# Tuning a minibinder against a Rid family hydrolase

The target is a Rid family hydrolase from Actinomycetes, or possibly one domain of it.

Target sequence: MTIILETTSVDESGRLVHAEDAAAQLCLAFERLEAALAARGLEASSIVRLRVRARAPADAADLADLVAEWLDGAPVPVDLIDVAHLALPGTLVELSAQVIPTSPDPKDRP

Starting binder, 66 residues: SNSYFDKYNKEIYSRLSPEVAKRWEEVVKEAEEKGLYLIIILLEETLIFILIDKEGKIRRIKVPLN

Computed backbone of the complex, before any changes:
């Protein structure tokens, strides 16, 4: 079963955090993704594809470096996609993770 | 200074205990002294400091607010 988790820099009160700073927005989106995985009992190793939709292409190399640092060598396919618009004004980055839940404990598999 | 960043940080800082505020000030000082880009996030009652150097290396410091 495939799960899609989408995160942004919009906080739980609906406010955009770190307006005009794509790197900061990406970092917050990653922290929210980690929290969403943890809430489901999953880890980043459950991610099979990562998509980063970004509005500010001048920062694309910096965003790619941040994604690589976050992945820390994990062999996850990444799409960095340049878009004209995102859903909320001021949002520069949206993060989408395709997740396949796995059993982390072999002893629970007869 | 970035007016959006300043407003968000001031709102968070005003809600901190003296002990957590001291930790914040120490991290800000470290970032300034080492020329690191500092991102401050409040998520699920945890204050997260993200320090990014010129090579893009990231260090995270998490401080619970309770």
């Amino acid at each position: 079963m495939t799960i899609i988790l989408e995160t942004t820099s919009v906080d739980e009160s609906g406010r955009l955090v770190h307006a005009e700073d794509a790197a900061a927005q990406l970092c917050l989106a990653f922290e929210r993704l980690e929290a969403a995985l943890a809430a489901r009992g999953l880890e980043a190793s459950s991610i099979v594809r990562l998509r980063v939709r970004a509005r500010a292409p001048a920062d694309a190399a910096d965003l790619a470096d941040l994604v690589a640092e976050w992945l820390d060598g994990a062999p996850v396919p990444v799409d960095l996609i340049d878009v004209a618009h995102l859903a909320l004004p001021g949002t520069l980055v949206e993060l989408s993770a395709q997740v396949i839940p796995t059993s982390p404990d072999p002893k629970d598999r007869p | 200074s970035n007016s959006y960043f300043d407003k968000y940080n001031k709102e968070i800082y005003s809600r901190l205990s003296p002990e957590v505020a001291k930790r914040w000030e120490e991290v800000v000082k470290e970032a300034e002294e080492k020329g690191l880009y500092l991102i401050i996030i409040l998520l699920e009652e945890t204050l997260i400091f993200i320090l990014i150097d010129k090579e893009g290396k990231i260090r995270r410091i998490k401080v619970p607010l309770n």

The site combines helical target residues, including C27, L28, E31, E34, L66, E69 and W70, with loop residues such as R15, V17, H18 and D21. All structures and outcomes here are computed, and none comes from an assay. Each variant is built on the running best and compared with it, beginning with the starting design.

## 1. N2→F

N2→F leaves predicted affinity about the same. In the binder's opening loop, N2 only grazes target A19, and the phenylalanine finds no lasting partner. The starting design remains the running best.

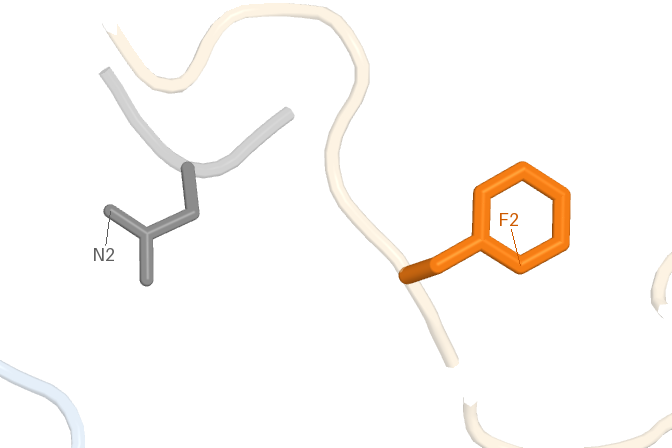
N2→F with the old binder laid onto the new pose, old side chain gray and new orange; target residues, blue in close-ups, are too distant to appear. Dashes in these pictures mark polar contacts in a single prediction; the text counts only contacts that most of the models share.

## 2. I40→M and L43→Y

With I40→M and L43→Y, computed binding goes down. Both sit on the binder's first strand, where the I40 backbone hydrogen-bonds to target H18 and L43 rests against target E31 and R32. Tyrosine may be too bulky there, but the variant cannot be placed reliably and neither mutation is isolated. Both are dropped.

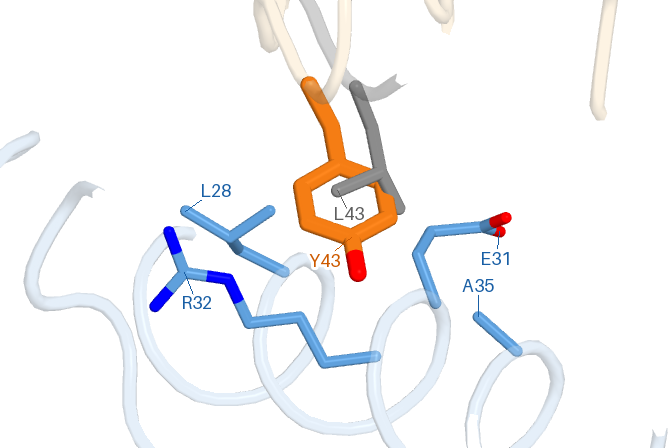
L43→Y beside target L28, E31, R32 and A35.

## 3. G56→L

The calculation is about neutral on G56→L. On the third strand, the glycine skims target E69, while the leucine reaches target D65. Binder E44 gains a backbone hydrogen bond to target E12, but I40 loses its bond to target H18. These changes may cancel, and G56 stays.

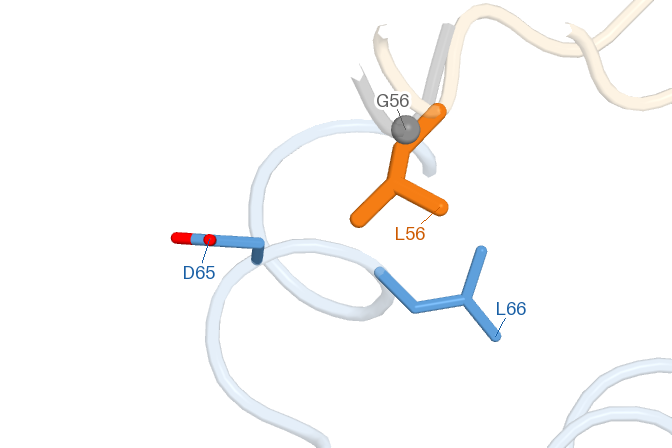
G56→L with target D65 and L66.

## 4. Y4→N and K57→E

Y4→N with K57→E gives a predicted loss. Binder Y4, in the opening loop, lies against target A19 and E20, and K57, on the third strand, forms a salt bridge with target E69. Losing the ring or reversing the charge could each matter, and the uncertain pose cannot separate them. Neither is kept.

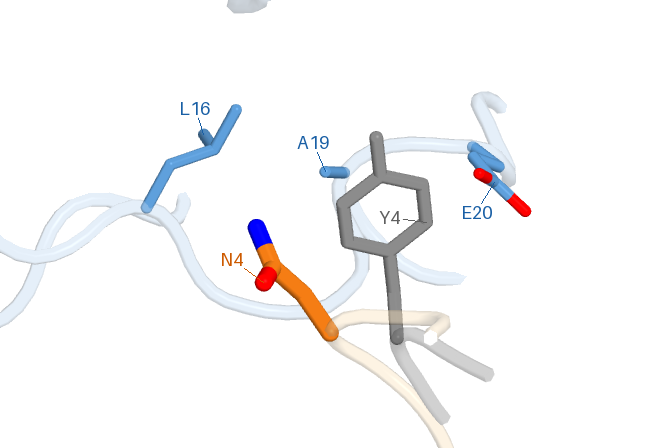
Y4→N near target L16, A19 and E20.

## 5. R60→M

R60→M is disfavored by the calculation. From the third strand, the arginine forms salt bridges with both target E31 and E34. Methionine is long but uncharged, which probably explains why no dependable pose emerges. R60 stays.

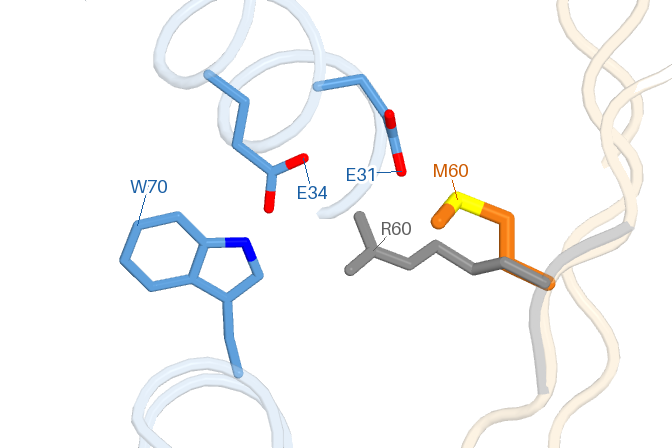
R60→M laid onto the earlier design's pose, with target E31, E34 and W70.

## 6. Y37→K

Y37→K brings a large predicted gain. On the first strand, the tyrosine's hydrogen bond to target D21 becomes a salt bridge, and a positive amine plausibly suits that carboxylate better than a neutral hydroxyl. Binder I58 and R60 also pick up contact with target W70, while K57 loses its bridge to target E69, so the benefit may not be purely local. This becomes the running best.

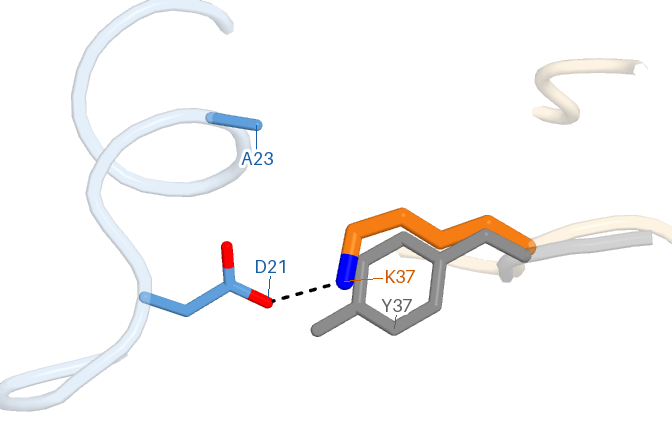
Y37→K with target D21 and A23.

## 7. E11→K and I58→P

Predicted affinity is much lower with E11→K and I58→P. Binder E11, in the first helix, pairs with target R15, which a lysine would repel. I58, on the third strand, touches target L66, E69 and W70 and makes a backbone hydrogen bond to E69. Proline lacks a backbone NH and tends to disrupt strands. Either change could explain the unresolved pose, and both are discarded.

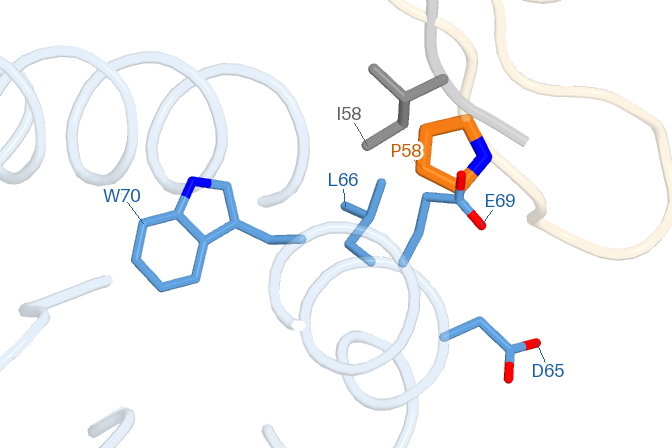
I58→P among target D65, L66, E69 and W70.

## 8. E45→G

Computed binding goes up with E45→G. This loop glutamate only brushes target E12, and the glycine has no stable contact, so the contacts offer little explanation. Removing a negative charge near E12 or easing the turn might help. G45 joins the running best.

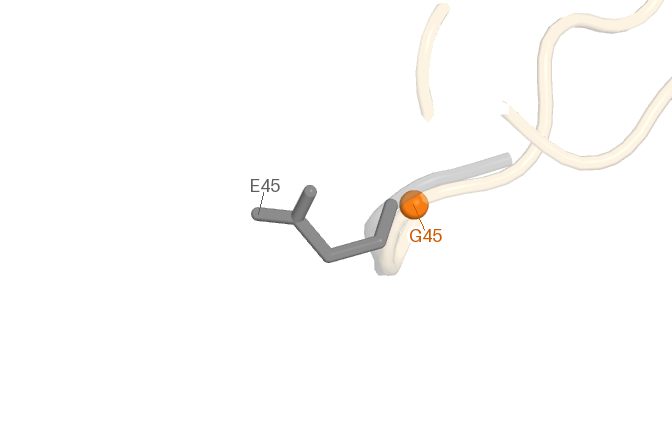
E45→G, with no target residue near enough to draw.

## 9. R60→M

On the updated binder, R60→M is strongly disfavored by the calculation. The arginine now lies against target W70 as well as bridging E31 and E34, and methionine again leaves the pose in doubt. The same direction in two backgrounds suggests that a greasy chain cannot replace the charge. R60 is retained.

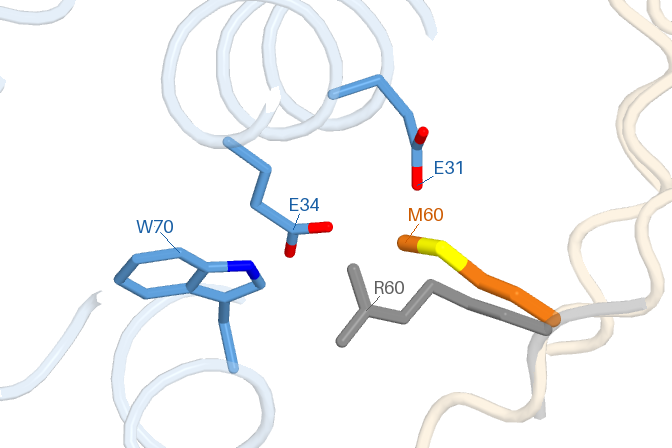
R60→M with target E31, E34 and W70.

## 10. N2→R and I58→Y

N2→R with I58→Y makes little difference to computed binding. Binder N2 is at the fringe of target E20, and arginine finds no regular partner. Y58 keeps the isoleucine's contacts with target L66, E69 and W70 and shows a backbone hydrogen bond to E69. However, binder I50 and R60 lose touch with W70, perhaps offsetting any benefit. The running best is unchanged.

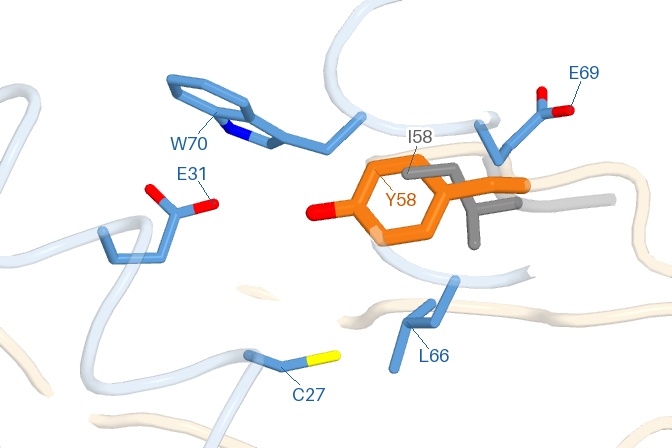
I58→Y with target C27, E31, L66, E69 and W70.

## 11. K7→E and K37→S

K7→E with K37→S makes the binder far less likely to bind, by the model, and its placement becomes unreliable. K7, in the first helix, has no consistent target contact, whereas K37 holds the salt bridge to target D21. The short, neutral serine is the likelier cause, though the pair cannot prove it. The variant is set aside.

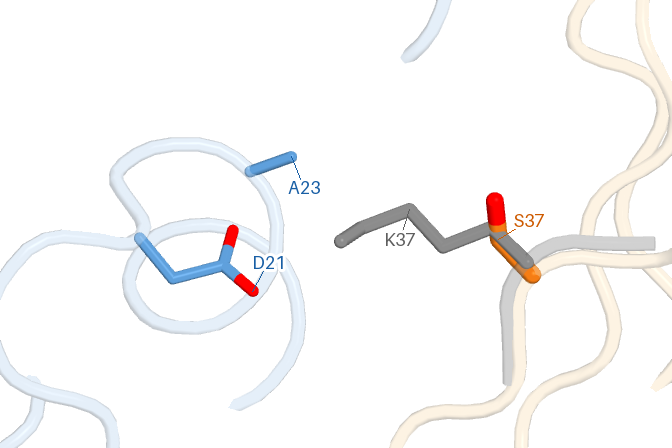
K37→S near target D21 and A23.

## 12. I48→T and K62→E

I48→T and K62→E together cause a large predicted loss. Both original residues meet target E31: I48 by packing from the second strand, K62 by a salt bridge from the third. Threonine offers less nonpolar surface, and glutamate brings a like charge. With no trustworthy pose, their shares are unknown. Neither carries forward.

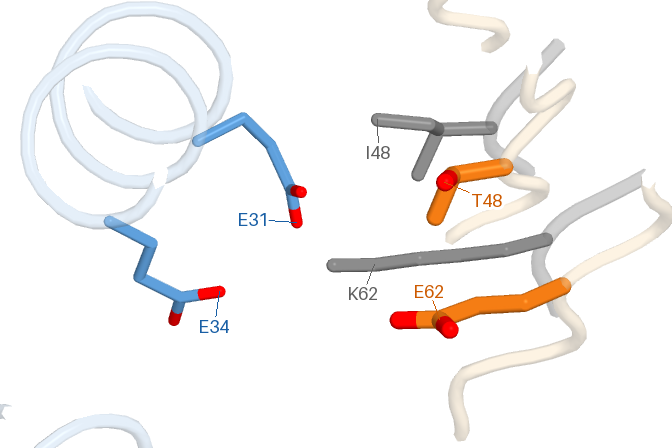
K62→E and I48→T around target E31 and E34.

## 13. R60→E

Computed binding falls sharply with R60→E. The bridges to target E31 and E34 give way to a negative charge close to E31, and binder I50 and I58 lose contact with target W70. Together with the methionine results, this points to a need for positive charge here. R60 stays.

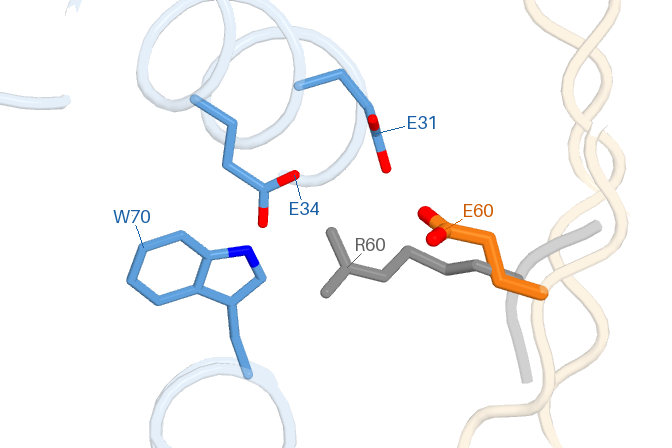
R60→E facing target E31, E34 and W70.

## 14. L43→I and I50→T

With L43→I and I50→T, predicted affinity is far lower. Binder L43 lies along target E31 and R32, and I50, on the second strand, meets target C27 and W70. Isoleucine branches closer to the backbone than leucine, while threonine puts a hydroxyl in a nonpolar patch. Either could spoil the fit, but the pose is too uncertain to tell. Both are dropped.

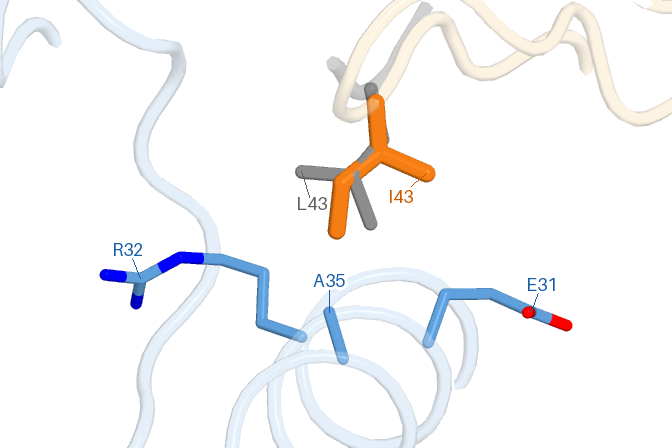
L43→I with target E31, R32 and A35.

## 15. L43→G

L43→G alone produces a steep predicted loss, with no convincing pose. Glycine removes the side chain that covers the carbon stems of target E31 and R32, and may also loosen the strand. Every variant replacing L43 has lost ground, which fits a preference for leucine's size and shape, though only this one isolates the position. L43 remains.

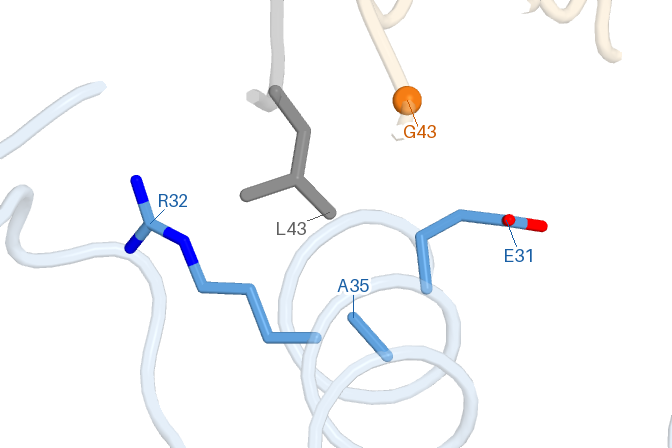
L43→G beside target E31, R32 and A35.

## 16. Y8→S and I48→N

The calculation strongly disfavors Y8→S with I48→N. In the first helix, Y8 covers target V17 and H18, contacts that serine fails to hold. N48 only skirts target E31, where isoleucine sat snugly, and binder I50 loses target W70. Reduced packing at either spot, or both, is the likely cause. Neither mutation is kept.

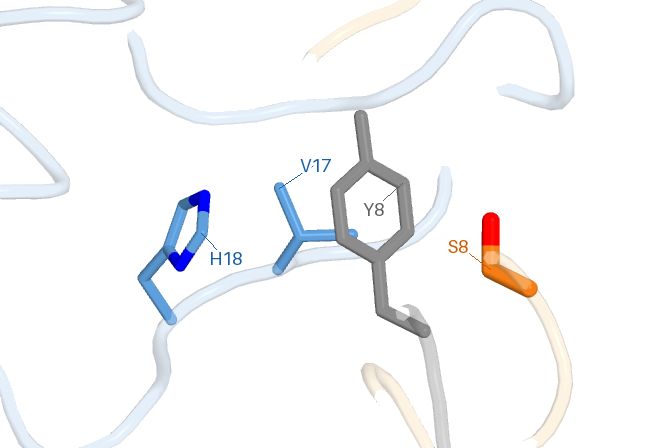
Y8→S with target V17 and H18.

## 17. F5→Y and I58→L

Predicted affinity is higher with F5→Y and I58→L. Neither ring at loop position 5 keeps a target contact in this background. L58 retains target E69 and W70, gives up L66 and shows a backbone hydrogen bond to E69. That bond has also appeared with isoleucine and tyrosine, so it does not clearly explain the gain. Both mutations enter the running best, with the credit undivided.

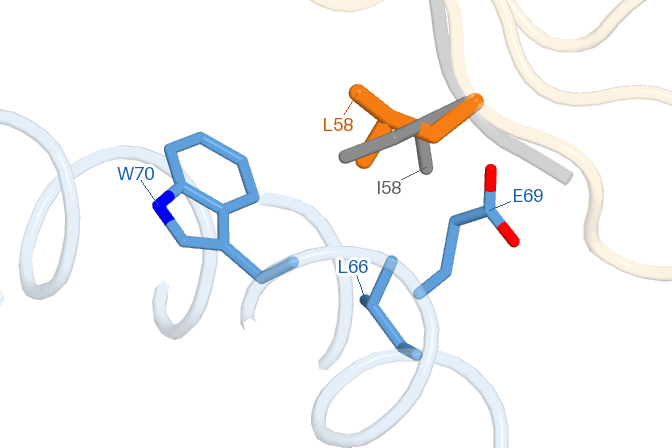
I58→L with target L66, E69 and W70.

## 18. K7→E and W24→F

K7→E with W24→F is favored by the calculation. These positions, in the binder's first and second helices, have no persistent target contact before or after, so the contacts do not explain the result. Both are carried forward. Tolerance of E7 here also supports K37→S as the source of the loss in variant 11.

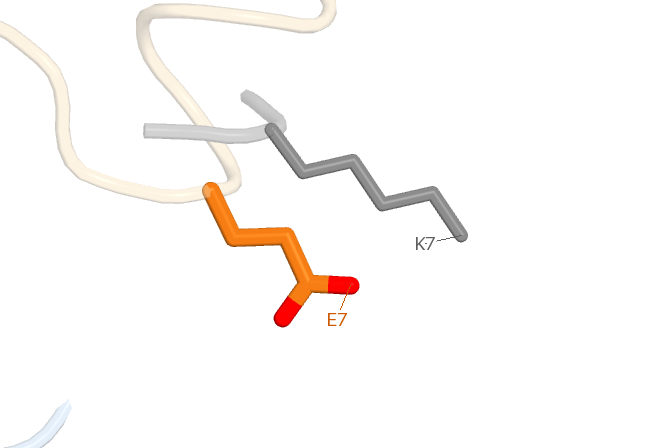
K7→E, with no target residue within drawing range.

## 19. L58→R

L58→R leaves computed binding roughly level. Arginine still touches target E69 but loses the backbone hydrogen bond and the contact with target W70, as binder I50 and R60 also part from W70. A positive charge near acidic residues might compensate, although no new salt bridge appears. L58 stays.

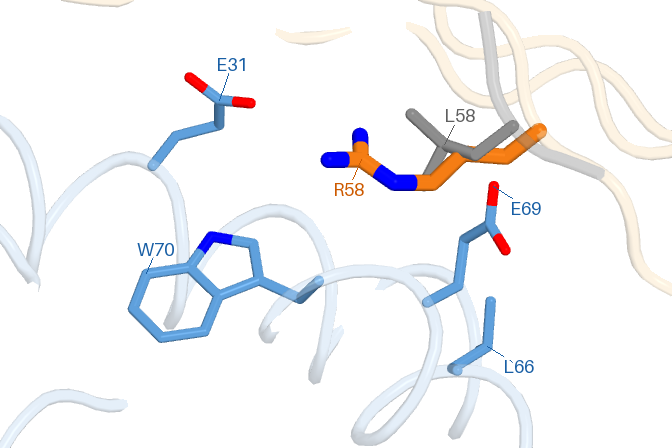
L58→R with target E31, L66, E69 and W70.

## The final design

The overall best is variant 18, carrying F5→Y, K7→E, W24→F, Y37→K, E45→G and I58→L. Its predicted affinity is far higher than the starting design's, and its interface is modelled with confidence.

Final sequence: SNSYYDEYNKEIYSRLSPEVAKRFEEVVKEAEEKGLKLIIILLEGTLIFILIDKEGKLRRIKVPLN

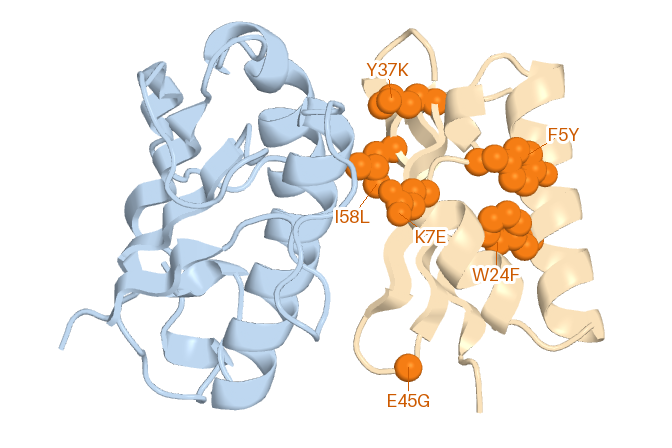
The final complex, with the target pale blue, the binder pale orange and side chains that differ from the start as orange spheres.

## What this target wants

The predictions favor positive charge facing the target's acidic residues: binder K37 at D21, and binder R60 at E31 and E34. At the target's R15, the modelled partner is acidic, binder E11.

They also favor a nonpolar face on the binder's strands. I39 and I41 cover target A24, C27 and L28; L43 and I48 meet target E31; and I50 reaches target C27 and W70. From the first helix, aromatic Y8 covers target V17 and H18. Backbone hydrogen bonds join binder I40, E44 and L58 to target H18, E12 and E69, respectively. Position 58 accepts several large side chains, and glycine is preferred to glutamate at 45.

The calculations argue most clearly against neutralizing or reversing R60 and against stripping the side chain from L43. Evidence from paired mutations also cautions against small polar residues at 8, 37, 48 and 50, charge reversals at 11, 57 and 62, and proline at 58.